# Interface mutations in a minibinder against a Staphylococcus aureus helicase domain

The binder covers a largely helical surface on the UvrD-like helicase ATP-binding domain of Staphylococcus aureus ATP-dependent helicase/deoxyribonuclease subunit B, where aromatic and aliphatic side chains lie among charged ones. It is a 94-residue minibinder that meets this surface mainly through helices 1, 3 and 4. All structures here are computed, and each verdict on binding is a prediction from the modelled interface rather than a measurement.

Target sequence: MTLHAYLGRAGTGKSTKMLTEIKQKMKADPLGDPIILIAPTQSTFQLEQAFVNDPELNGSLRTEVLHFERLSHRIFQEVGSYSEQKLSKAATEMMIYNIVQEQQKYLKLYQSQAKYYGFSEKLTEQIQDFKKYAVTPEHLEHFIADKNMQTRTKNKLEDIALIYREFEQRIQNEFITGEDSLQYFIDCMPKSEWLKRADIYIDGFHNFSTIEYLIIKGLIKYAKSVTIILTTDGNHDQFSLFRKPSEVLRHIEEIANELNISIERQYFNQLYRFN

Starting binder: HFQFTPKQLKRMVKAVARIDKLFNDLKAEGVSMRDILPKALALARASMKDIFEPGNTEDEAKHLFGMLLAVVAFFFFDESDEVLQELDRIFRNI

Structure prediction before any mutation:
């Protein structure tokens, strides 16, 4: 178990070092252990597209970009389904219908069909078949990225992947809210062979919720490695021993102390002014 | 739960792209969806040799085929109910 913190002002190369490390790990072993980037929900789509479109990062499940809610789903998919209570067919169809109405303006191929309930009925059956055979939204993104796939097929896959991802999030939110659901997730983490082998990167956060800190504690405890990228709000001179850590760094330090795990800190600085 | 190896995912992507090409080529030639379906399924079955690994069990092989077939079924998603009913029958008989 190793815990790293990359510290510095925005624009000092912390995220670039992370990306360089990920690419080097992929180059050294394209079939190696999982590399997981945890990013805020608003960032994951753009980062996923960047990873899928980058020839050094695409074409395998070794690298994944997740937000915290999708992380929990990924682990539940591996180790159990405490929260996988079966919705009725009618309830599932209604949920997907509502998602389709909300996402209608983002559909590339099926926008005009979205208003018809029959479309949502057929889409529900297709999504349930994907779930039955463990075809994930992430798998669909790999199909979409293939150069030989026809544009109409890509647009079909993009539309269903959007709805499918939103459905998965709704299911997670309904069954993994509250303290009991958090405790179940925490209990599942040590059972995950995927997590145990994973190199975790956490980037793009200004702060963390109480729930997210508990998840981070579990990641530090059970993952192979955790690297947390933090923007500091204090003195940018990396030689200053009196540099005041952010509240986030202090909380991570408390977690590491509770787990008796040392933090390897790396400070990022520029020799010259940013322009 | 069964998980793709990275190699199996790449082979699955390649198989899906081949079936996509077959589907679109036959559609452009005016072949009916009813006649395209069995050809797409035959190519899916043939592609399993490239996806299957020597260590896979019979249950894992059935699961991998189900994954490929689920994606193939989506090519026909917005087609007639007759074609979709035939696909549903095939899924039930895996």

Each design is made from, and compared with, the working design, meaning the best variant so far.

## F75T

Binder F75, in helix 3, rests against target T153 and hydrogen bonds to K156 through its backbone. The mutation to threonine is expected to reduce affinity and is not kept. T75 only grazes K156, the binder shifts, and its D20 loses contact with target Q150. A larger or more hydrophobic side chain may be needed to hold the pose.

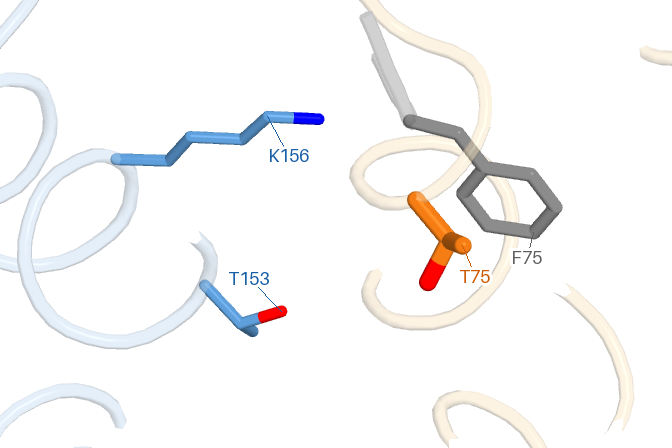
Binder mutation F75T is shown with the old side chain in gray, the new one in orange, and target T153 and K156 in blue. Throughout, dashed lines are the polar contacts of just the one model drawn; a bond that most other predictions lack is treated as absent in the text.

## K7Y

Binder K7, in helix 1, has no lasting contact with the target. Tyrosine leaves predicted binding essentially unchanged, probably because it finds no stable partner either. The starting binder remains the working design.

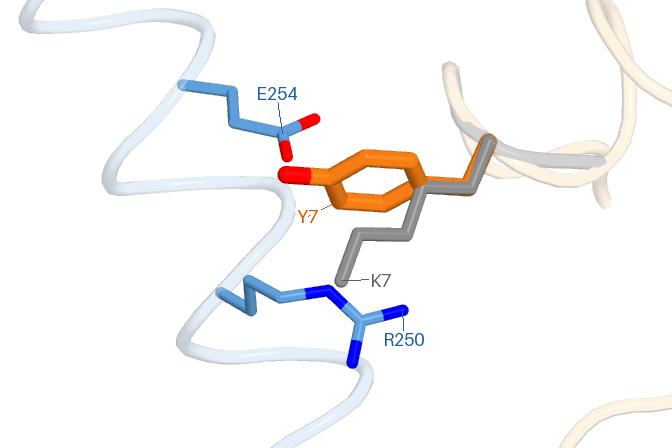
K7Y is shown with target R250 and E254, with the old binder superimposed on the new pose.

## F74V

Binder F74, in helix 3, sits against target Q126, F130, K156, L157 and I160. With valine, the modelled interface improves greatly, and this becomes the working design. V74 reaches the same residues with much less bulk, which suggests that the ring crowds this largely hydrophobic pocket. Binder D88 now lies close to the like-charged target D129.

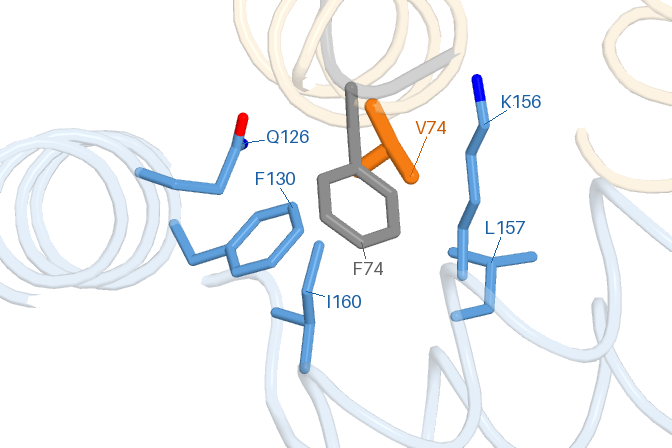
F74V is shown among target Q126, F130, K156, L157 and I160.

## D88R

Binder D88, in helix 4, places a negative charge beside target D129. Arginine is predicted to boost binding and is carried forward. R88 forms salt bridges with target E125 and D129 and a hydrogen bond with Q126, while binder R92 also pairs with E125. The gain could come from relieving repulsion, from the new pairings, or from both.

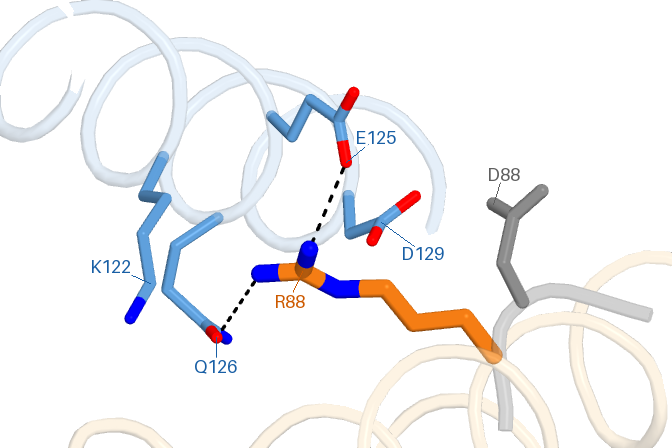
D88R is shown with target K122, E125, Q126 and D129.

## V74L

Binder V74 occupies the pocket formed by target Q126, F130, K156, L157 and I160. Leucine underperforms in silico, so valine stays. L74 keeps most of the packing but meets K156 through a backbone hydrogen bond instead, and binder E79 loses its salt bridge to that lysine. Since both leucine and phenylalanine trail valine, the pocket seems to prefer a compact side chain.

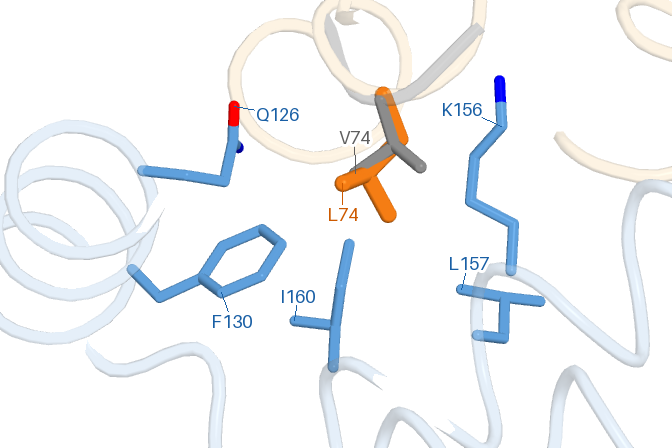
V74L is shown with target Q126, F130, K156, L157 and I160, with the old binder overlaid on the new pose.

## V16Y, H63Q and A70S

Binder V16, in helix 1, touches target F143 and M149. In helix 3, H63 lies against target Y133 and hydrogen bonds to its backbone, while A70 contacts target F130 and Q126. The combined predicted effect is neutral, and none of the mutations is kept. Y16 adds contact with T153 and S70 preserves the alanine's contacts, but Q63 only brushes the target, and binder V74 loses its packing against Q126 and F130. Gains and losses may cancel.

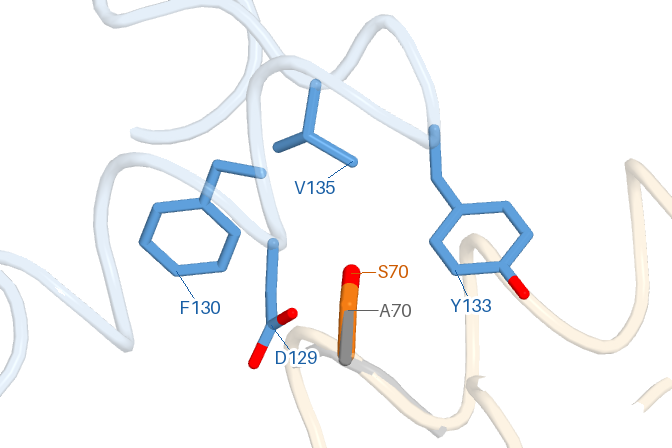
A70S is shown with target D129, F130, Y133 and V135, with the old binder aligned to the new pose.

## F77W

Binder F77, at the end of helix 3, nestles among target Y110, F119, K122, L123, Q126 and I160. Tryptophan performs about equally in silico, and phenylalanine is retained. W77 gives up F119 but gains contact with K156 and a hydrogen bond to Q126, while binder D78 loses its salt bridge to K156. The site appears to accept a larger aromatic ring without rewarding it.

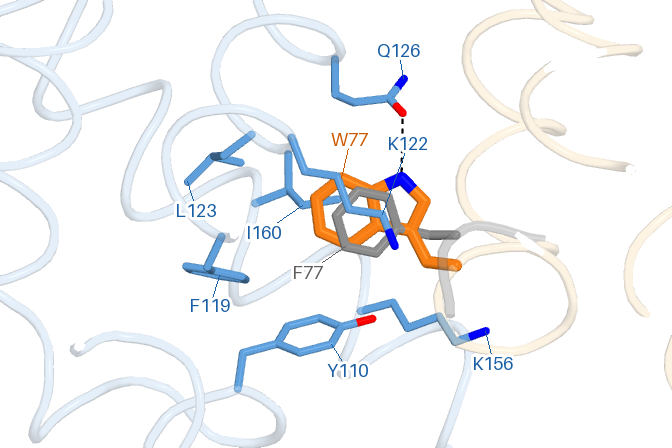
F77W is shown with target Y110, F119, K122, L123, Q126, K156 and I160, with the old binder superimposed on the new pose.

## H63N

Binder H63 both packs against target Y133 and hydrogen bonds to its backbone. Asparagine is expected to leave affinity much the same and is not adopted. N63 makes only glancing contact with K132 and Y133, so the histidine's interactions probably contribute little.

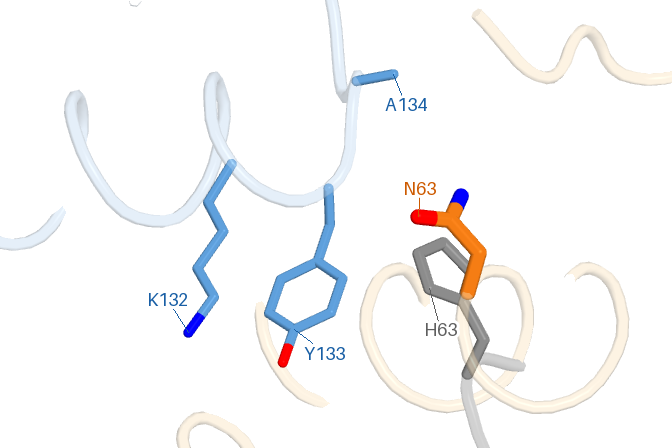
H63N is shown with target K132, Y133 and A134.

## K27I

Binder K27, in helix 1, lies near the similarly positive target R152. With isoleucine the modelled interface holds steady, and the working design is unchanged. I27 removes the charge but hardly reaches R152. Any repulsion between the two long, flexible side chains is presumably weak.

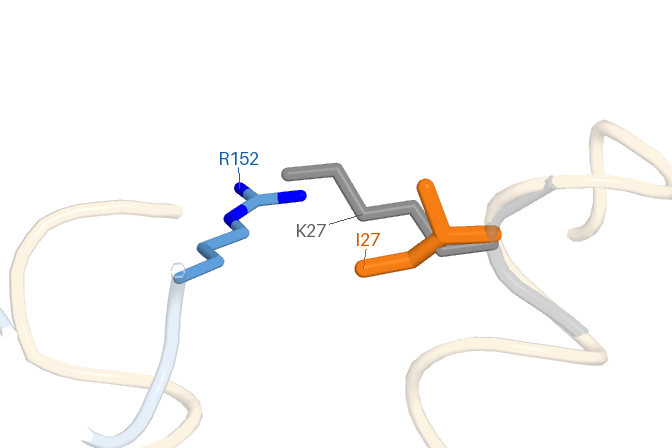
K27I is shown with target R152.

## F4P, F75I and F91I

Binder F4, in the N-terminal loop, touches target H139, and F75 contacts target T153 and K156. F91, in helix 4, lies against target D129 and Y133. The predicted effect is positive, and all three mutations enter the working design.

P4 scarcely meets H139, I75 keeps only the backbone hydrogen bond to K156, and I91 preserves the phenylalanine's contacts. Elsewhere, binder L9 gains packing against target F143, and binder A17 against N148 and M149. Smaller side chains may let helix 1 settle closer, although no single mutation can be credited.

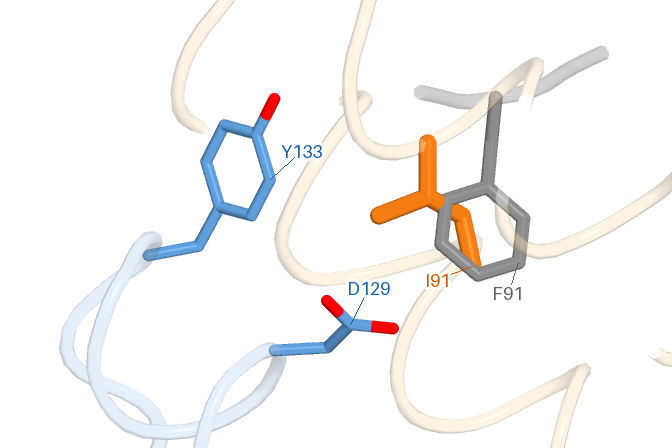
F91I is shown with target D129 and Y133.

## I75E, F77R and D78S

Binder I75 hydrogen bonds to target K156 through its backbone, and F77 fills the site around target F119 and L123. D78, in the following loop, packs against and hydrogen bonds to target Y110 and forms salt bridges with R152 and K156. The modelled interface deteriorates sharply, and the set is discarded.

E75 and R77 make new hydrogen bonds, but R77 loses the packing against F119, L123 and I160, and S78 forms neither salt bridge. Losing hydrophobic contact and charge pairing together is a likely cause, though their shares cannot be separated.

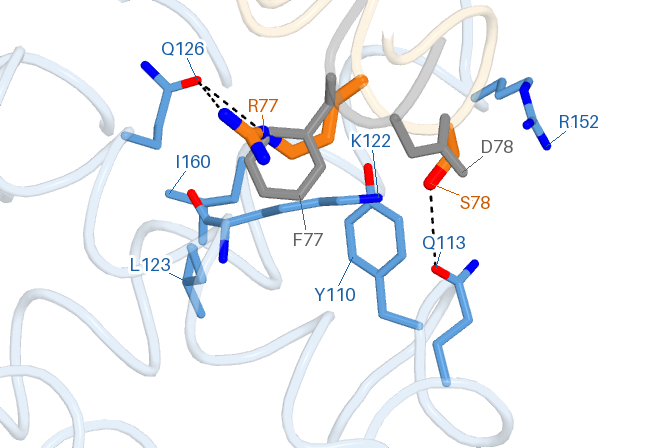
F77R and D78S are shown with target Y110, Q113, K122, L123, Q126, R152 and I160.

## R88M

Binder R88 lies along target E125 and Q126, hydrogen bonds to Q126 and pairs with D129. Methionine makes no clear difference to predicted binding, so arginine stays. M88 retains the packing without the polar bonds. This suggests that D88R helps mainly by removing an acid from an acidic patch, perhaps aided by the longer side chain.

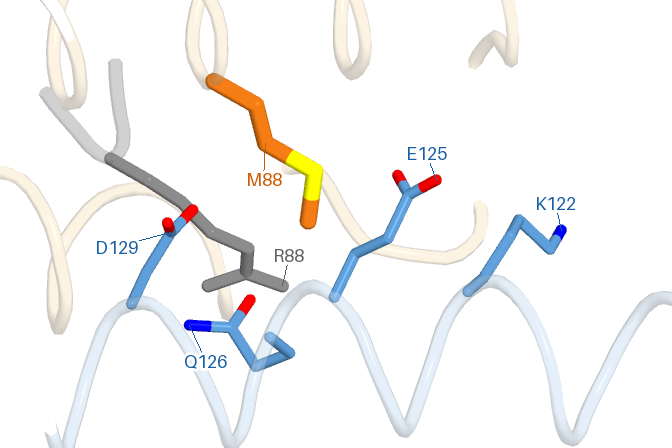
R88M is shown with target K122, E125, Q126 and D129.

## E29R, H63Q and Q85E

Binder E29 in helix 1 and Q85 in helix 4 have no persistent target partners, whereas H63 engages target Y133. The design matches the working design in silico and is not carried forward. R29 and E85 also lack stable contacts, and Q63 rests on Y133 without the hydrogen bond, which again appears dispensable.

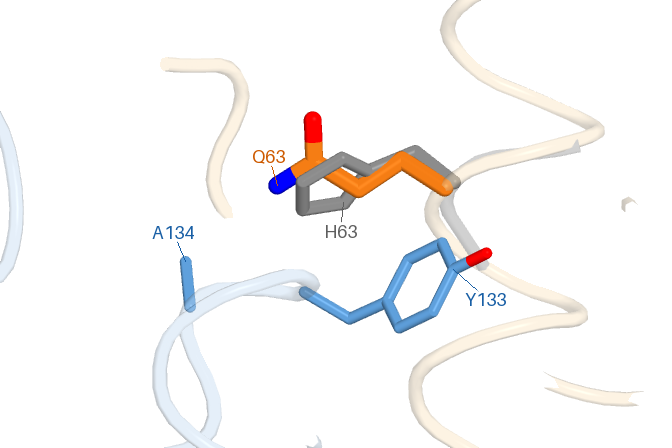
H63Q is shown with target Y133 and A134, with the old binder overlaid on the new pose.

## D78W

Binder D78 links its loop to target Y110, R152 and K156. Tryptophan is predicted to diminish binding severely and is rejected. W78 loses the salt bridges and the hydrogen bond to Y110, and instead lies against the target residues that surround binder F77 in the working design. Helix 1 also loses packing at target F143, N148 and M149. The lost charge and competition for the aromatic site may both contribute.

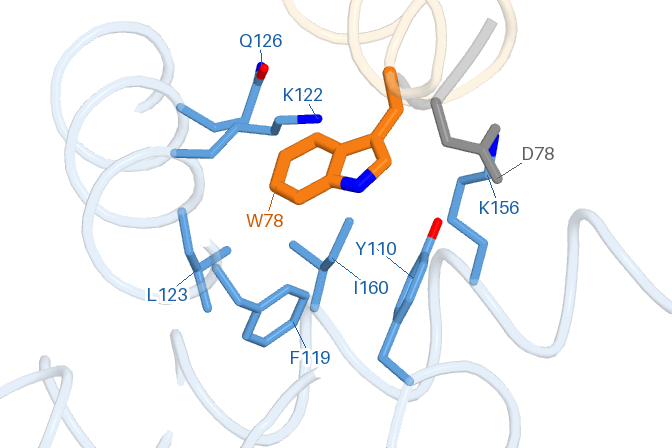
D78W is shown with target Y110, F119, K122, L123, Q126, K156 and I160, with the old binder aligned to the new pose.

## The final design: F4P, F74V, F75I, D88R and F91I

The best design carries these five mutations. It far outperforms the starting binder in silico, and its interface is modelled with confidence.

Final binder: HFQPTPKQLKRMVKAVARIDKLFNDLKAEGVSMRDILPKALALARASMKDIFEPGNTEDEAKHLFGMLLAVVAVIFFDESDEVLQELRRIIRNI

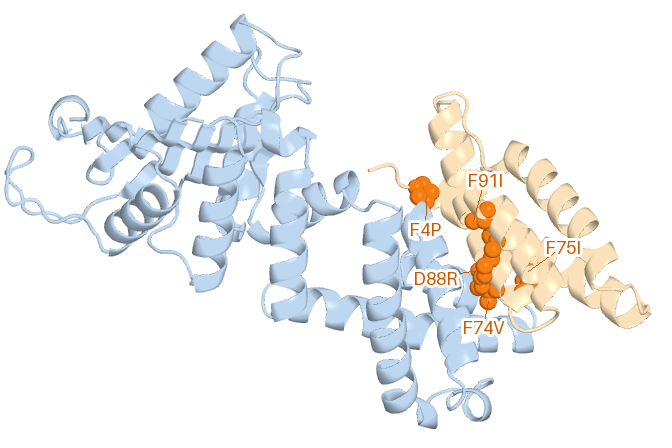
The final complex is shown with the target in pale blue, the binder in pale orange, and the side chains that differ from the start as orange spheres.

## What this target wants from a binder

The predictions favor a hydrophobic helix 3 with carefully sized side chains. Binder position 74 does best with valine, rather than leucine or phenylalanine, against target F130, L157 and I160. Position 75 appears to suit a hydrophobic residue, and position 77 an aromatic ring near target Y110 and L123. Binder L9, M12, V13, V16 and A17 extend the packing around target F143 and M149, although most of these positions are untested.

Around this core, the predictions favor aspartate at binder position 78, facing target R152 and K156, and a long, non-acidic residue such as arginine or methionine at 88, near target E125 and D129. Binder positions 7, 27 and 63 tolerate the mutations tried. The choices to avoid are extra bulk at 74, threonine at 75, tryptophan at 78, aspartate at 88, and the combination of I75E, F77R and D78S.